# Substitutions at the interface of a nanobody with RcsF

The starting design is a 116-residue nanobody (VHH) that sits mainly against helices of the RcsF protein from Aeromonadales. All structures and effects on binding described here are a model's estimates, and none has been measured.

Target sequence: MKYLALLTALMLCSCSNFEVKTNLDPSNFTEYFKPSKVTEVTEEQLEKMPNRSLGIVSGLSCQIKDGDAIANEADARTEARLKAVDKGANAIKFGKCVRLENTPACKVSVTCYADALVVDEKSL

Starting nanobody sequence: QLQLVESGGGLVQAGGSLRLSCTASGSAAFMGWFRQGPGKEREFVALITNPLLVTYYVDSVKGRFTISRDNAKNTLYLQMNSLKSEDTAVYYCAAFVTALEPEHYWGKGTRVTVSS

Computed backbone of the complex, before any changes:
Amino acid sequence: MKYLALLTALMLCSCSNFEVKTNLDPSNFTEYFKPSKVTEVTEEQLEKMPNRSLGIVSGLSCQIKDGDAIANEADARTEARLKAVDKGANAIKFGKCVRLENTPACKVSVTCYADALVVDEKSL
Amino acid sequence: QLQLVESGGGLVQAGGSLRLSCTASGSAAFMGWFRQGPGKEREFVALITNPLLVTYYVDSVKGRFTISRDNAKNTLYLQMNSLKSEDTAVYYCAAFVTALEPEHYWGKGTRVTVSS
Repeated sequence: MKYLALLTALMLCSCSNFEVKTNLDPSNFTEYFKPSKVTEVTEEQLEKMPNRSLGIVSGLSCQIKDGDAIANEADARTEARLKAVDKGANAIKFGKCVRLENTPACKVSVTCYADALVVDEKSL
Repeated sequence: QLQLVESGGGLVQAGGSLRLSCTASGSAAFMGWFRQGPGKEREFVALITNPLLVTYYVDSVKGRFTISRDNAKNTLYLQMNSLKSEDTAVYYCAAFVTALEPEHYWGKGTRVTVSS
């Protein structure tokens, strides 16, 4: 009982590892950027709203070696979104992603493209 | 298990500069700085991506703070210029290995105090 309670308390007091448990629980990467969120829009939505393109942006996810996280569309799209925010966009339309293997920089790479947009905020 | 160690905090006069460092035990697709001021919630400050080093800042620090990283040293930096009293906070290094998973890692923080 004492040792079981100590083990439980150590696991809870190992919540310096608690941040690891929080990572397994509902924390969402995008919540850390809420004040600067860019709204994802579809082609159908854009046909119904005034908009202006700020140009195409791209993001890159790169797995350099076998032990690294696998390159993926989510990481590439997140980087594209960050570029769109920096250009002053309030909306983004994601396009295609391209996966390549054995490039000079990456064992696996994923590049995702998106249109960085300014749309009427009332239409969002 | 990614470990993060911050350093470089201290006391500085308003208008001054300070450089924070964060050494990581491994790589992550996204790394950043957050801060928590007295009586305030933790807030985002800056983010940088790997490998293209795309940066993003909260509006209140744009033009004054610069995030960078040295991948050879696994070290993240925050150069803070033109410091204001409202920049007084504990500054935390954070790492997100991938946006696919909710896992993120925090350092213990380094305290920055800006005196008038």

Numbering is sequential along each chain and follows no antibody scheme. Binder Phe34, Phe44, Leu47, Tyr56, Phe96, His104 and Trp106 cover an aromatic patch formed by target Phe29, Tyr32 and Phe33. Binder Phe30 lies between this patch and a helix bearing target Asp75 and Glu79. Asp75 forms hydrogen bonds with binder Thr98 and the backbone of binder Ala99, and Glu79 with binder Thr49. Binder Pro51 and Leu52 reach a neighbouring strand at target Leu60.

## The acidic helix and neighbouring strand

Under F30A, predicted affinity for the target falls far below that of the starting design. Binder Phe30 rests against target Phe29, Asp75 and Thr78, whereas the alanine variant cannot be placed reliably. Removing the ring probably leaves a gap between the two target helices.

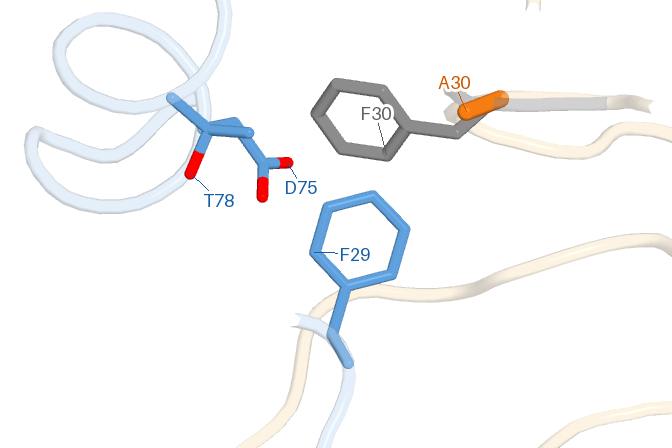
F30A laid onto the earlier pose, with the old side chain in gray, the new one in orange, and target Phe29, Asp75 and Thr78 in blue. The close-ups each come from a single predicted structure, whose polar contacts are dashed; some don't hold up in repeat predictions, and the text doesn't count them.

The S27R/A99N/E103Q variant is predicted to lose much of its affinity. Binder Ser27 and Glu103 only graze target Asp68 and Leu24, respectively, while binder Ala99 fits against target Ala74 and bonds to Asp75. Asparagine may crowd that close approach, but the variant has no dependable pose and the three effects cannot be separated.

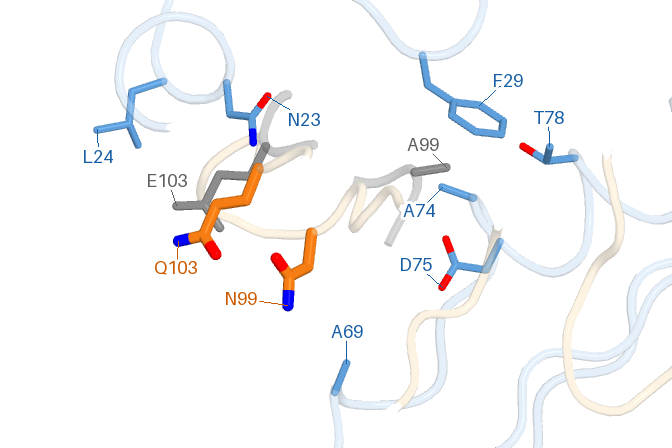
A99N and E103Q laid onto the earlier pose, near target Leu24, Ala74, Asp75 and Thr78.

Given P51S, the model expects improved binding, and this variant becomes the running best. Proline contacts target Leu60 and Cys62; serine keeps the Leu60 contact and adds a hydrogen bond to its backbone. The pose shifts, bringing binder Leu47 onto target Phe29, binder Val54 onto target Leu82, and the backbone of binder Leu52 into a hydrogen bond with target Glu79. A small polar residue plausibly suits the strand's exposed backbone better than proline, which cannot donate a hydrogen bond.

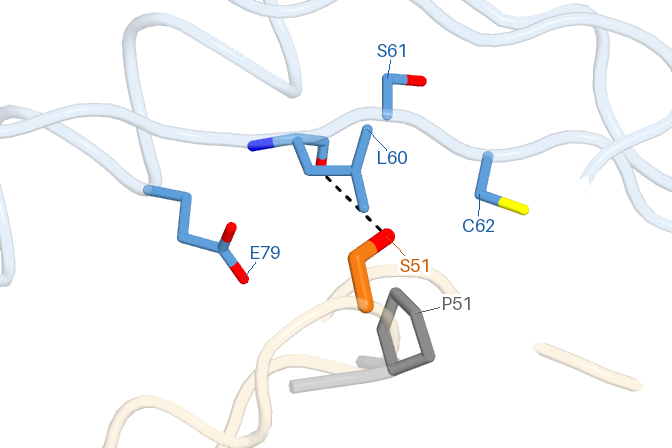
P51S beside target Leu60, Ser61, Cys62 and Glu79.

Introducing S27I/L52F/T98V is expected to lower binding sharply, and the variant's placement is uncertain. In the running best, binder Ser27 is peripheral, binder Leu52 contacts target Leu60 and Glu79, and binder Thr98 bonds to target Asn72 and Asp75. Valine resembles threonine in shape but lacks its hydroxyl, a possible cost that this combination does not isolate.

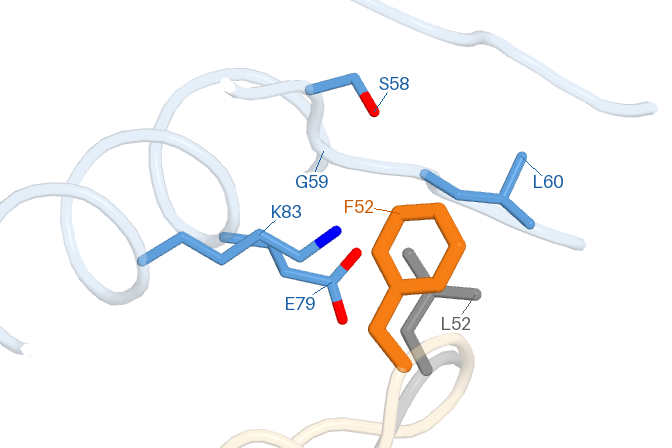
L52F beside target Ser58, Gly59, Leu60 and Glu79.

## The aromatic patch and its rim

Under L47I/L53R/L100P, modelled affinity drops steeply, with no convincing pose. Beforehand, binder Leu47 lies against target Phe29, Phe33 and Leu82, binder Leu100 meets target Asn72 and Ala74, and binder Leu53 skims target Glu79. Isoleucine's different branching, arginine's charge or proline's backbone constraint could each disturb the fit.

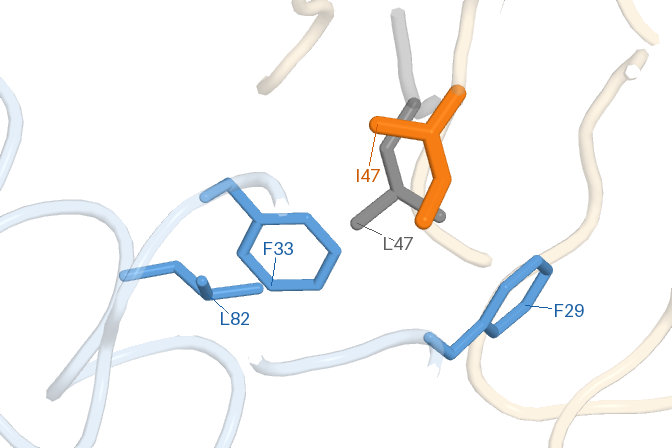
L47I among target Phe29, Phe33 and Leu82.

The L47E/S51N/Y56F variant suffers a large predicted loss of affinity and has no reliable placement. It puts a charge into the nonpolar surroundings of binder Leu47, replaces the serine bonded to target Leu60, and removes the hydroxyl from binder Tyr56, which rests on target Phe33 and Val85. Burying a carboxylate is generally costly, although any of the three may contribute.

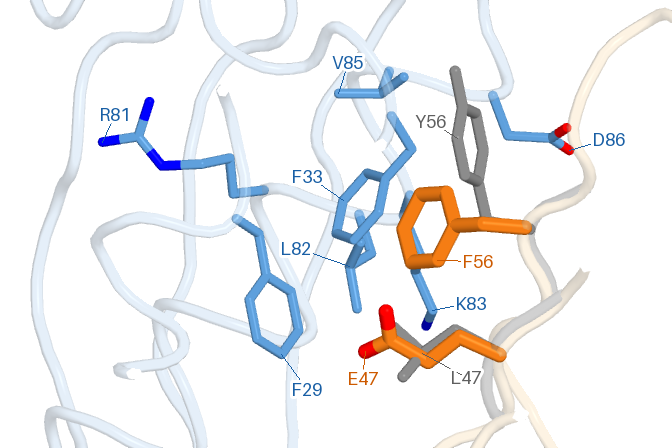
Y56F and L47E laid onto the earlier pose, near target Phe29, Phe33, Leu82 and Val85.

Given Y56N, the model expects essentially unaltered binding, and the substitution is not carried forward. The tyrosine's packing against target Phe33 and Val85 gives way, in a shifted pose, to glancing contacts with target Leu82, Val85 and Asp86. The ring therefore seems dispensable here.

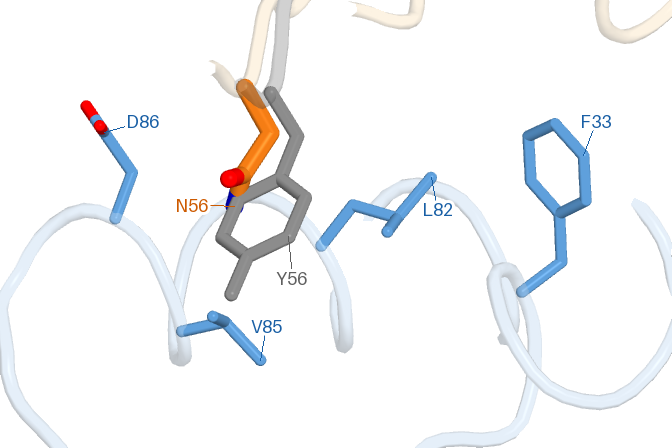
Y56N beside target Phe33, Leu82, Val85 and Asp86.

Introducing L47D/L52P/F96I greatly lowers predicted binding and leaves the pose unresolved. Binder Leu47 again gives way to an acid, binder Phe96 loses the ring that meets target Phe29, and proline removes the backbone NH at binder position 52, the likely donor to target Glu79. Each is a plausible liability, but none is tested alone.

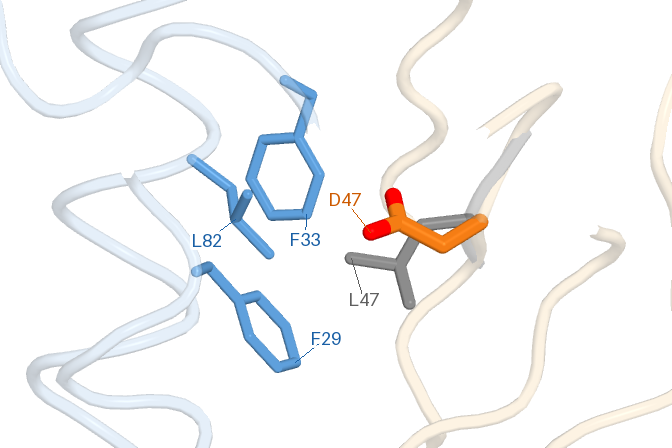
L47D laid onto the earlier pose, among target Phe29, Phe33 and Leu82.

## Around target Asp75 and Glu79

Under A99G, computed affinity goes down substantially. Binder Ala99 contacts target Ala74 and Asp75 and bonds to the latter through its backbone, whereas glycine makes no persistent contact. The pose shifts, and binder Leu100 leaves target Asn72 and Ala74. The methyl group may both supply packing and restrain the loop in a shape that presents its backbone to the target.

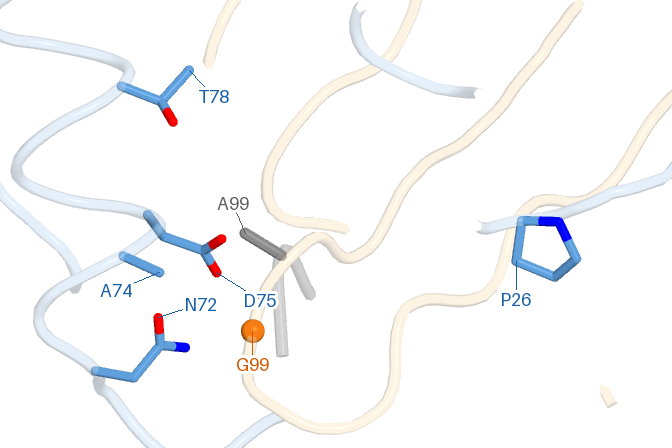
A99G near target Asn72, Ala74, Asp75 and Thr78.

The F30R variant is expected to lose affinity heavily. In the running best, binder Phe30 lies against target Asp75 and Thr78; with arginine, the model finds no trustworthy arrangement. Despite the nearby acids, a flexible cation appears to be a poor replacement for a flat, nonpolar ring.

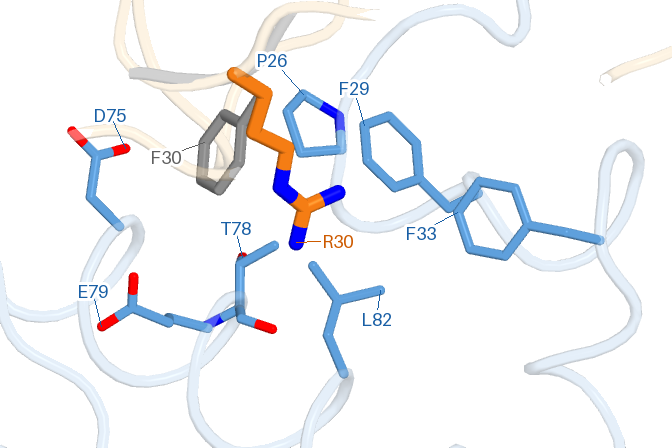
F30R laid onto the earlier pose, near target Phe29, Asp75, Thr78 and Glu79.

Given V54R, the model expects greatly diminished binding and cannot settle on a pose. Binder Val54 sits against target Glu79, Leu82 and Lys83. Arginine could in principle pair with the glutamate, but it may be too long for this site or be repelled by the lysine.

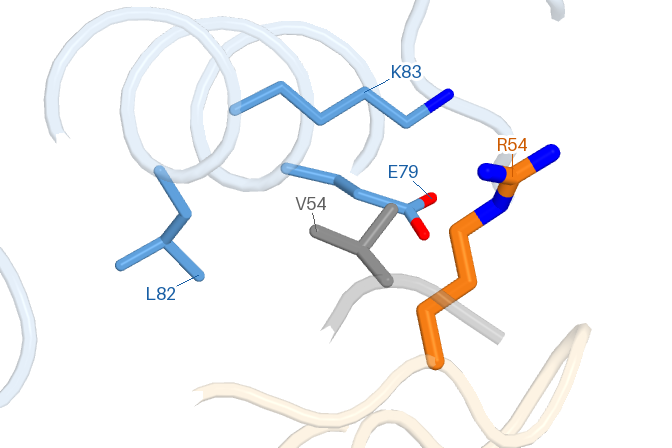
V54R beside target Glu79, Leu82 and Lys83.

Introducing L53I is predicted to lower binding. Leucine only brushes target Glu79, and isoleucine makes similarly faint contacts with target Leu60, Glu79 and Lys83. As the pose shifts, binder Ser27 gains contacts with target Asp68 and Ala69, and binder Phe34 with target Phe33. However, target Leu60 loses its hydrogen bond to binder Ser51 and its packing with binder Leu52, while binder Leu47 leaves target Phe29. Branching close to the backbone may reshape the loop at its neighbours' expense.

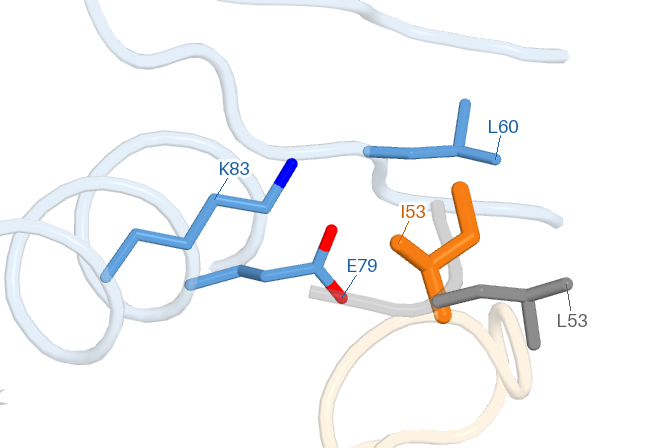
L53I near target Leu60, Glu79 and Lys83.

Under F30Y, predicted affinity goes down, so the running best still carries P51S alone. Tyrosine retains the contacts with target Asp75 and Thr78, reaches target Phe29 and forms a hydrogen bond to Asp75. Meanwhile, binder Leu47 loses target Phe29 and binder Ala99 loses target Ala74. Keeping a ring seems less damaging than alanine or arginine, but the new bond may not repay the lost packing and the cost of removing water from the hydroxyl.

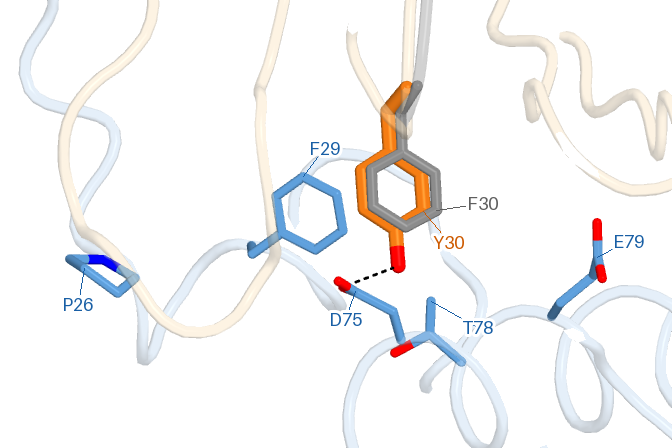
F30Y among target Phe29, Asp75, Thr78 and Glu79.

## Between target Leu60 and Glu79

The L52W variant is predicted to gain affinity and becomes the running best, with P51S retained. Tryptophan preserves the leucine's contacts with target Leu60 and Glu79, including the backbone hydrogen bond, and extends over target Ser58 and Gly59. Binder Ser51 also gains a hydrogen bond to target Glu79, and binder Phe96 meets target Phe33. Because glycine has no side chain, this stretch of strand probably offers a flat surface for the broad indole ring.

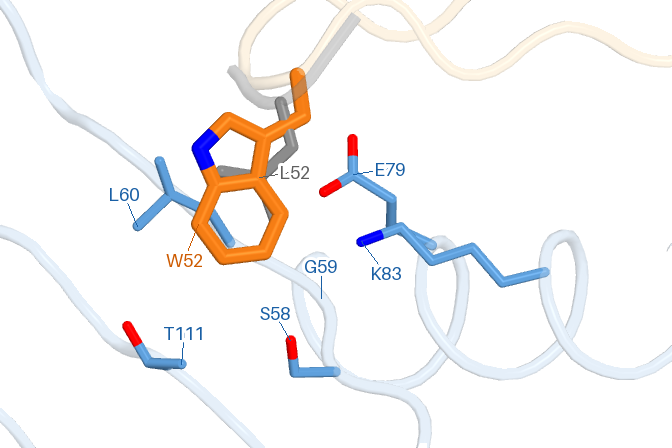
L52W beside target Ser58, Gly59, Leu60 and Glu79.

Given L53G/V54S/E101G, the model expects improved binding, and all three substitutions join the running best. Binder Val54 contacts target Glu79 and Lys83, whereas serine both touches and hydrogen-bonds to Glu79. Binder positions 53 and 101 remain marginal, the former near target Glu79 and the latter moving from target Pro26 to Ser27. Binder Trp52 loses its backbone bond to target Glu79, binder Thr98 its bond to target Asn72, and binder Phe96 its contact with target Phe33. The new serine bond may outweigh these losses, but the glycines could also help by relaxing their loops.

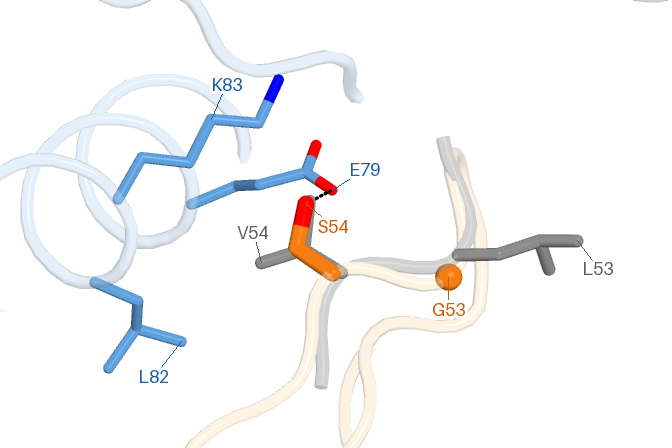
V54S and L53G near target Glu79, Leu82 and Lys83.

Introducing S54D severely lowers modelled binding, and the running best is unchanged. The serine's hydrogen bond to target Glu79 is replaced by a close approach of two negative charges, and binder Tyr56 moves from target Val85 to Asp86. Repulsion between the carboxylates is the likeliest explanation.

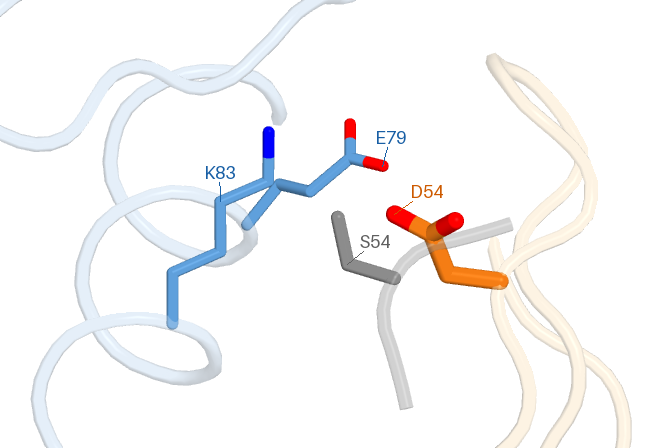
S54D beside target Glu79 and Lys83.

## The interface as a whole

The best design overall carries P51S/L52W/L53G/V54S/E101G. Its interface is modelled with confidence, and its predicted binding is far better than that of the starting design.

Final nanobody sequence: QLQLVESGGGLVQAGGSLRLSCTASGSAAFMGWFRQGPGKEREFVALITNSWGSTYYVDSVKGRFTISRDNAKNTLYLQMNSLKSEDTAVYYCAAFVTALGPEHYWGKGTRVTVSS

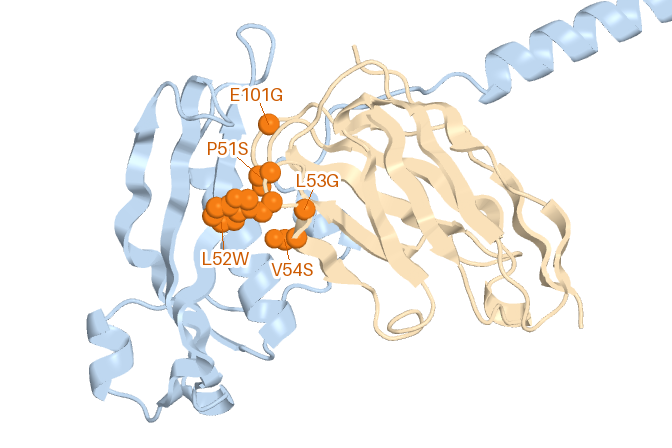
The final complex, with the target in pale blue, the binder in pale orange and the side chains that differ from the start as orange spheres.

Along the target strand, the predictions favor a small hydrogen-bonding residue at binder position 51 and a broad aromatic ring at 52. Around target Glu79 they favor neutral hydroxyls, supplied by binder Thr49, Ser51 and Ser54, although the benefit of Ser54 is not separated from that of the accompanying glycines. Near target Asp75 they favor phenylalanine at binder position 30 and alanine at 99. The target's aromatic patch stays covered by nonpolar binder residues, including Leu47 and Phe96, which are varied only in combinations; the ring at binder position 56 appears optional.

The predictions disfavor alanine, arginine and, less strongly, tyrosine at binder position 30, as well as glycine at 99, isoleucine at 53, arginine or aspartate at 54, and probably acids at 47. Although the target helix presents two acids, the modelled preference is for close packing and neutral hydrogen-bond donors over added positive charge.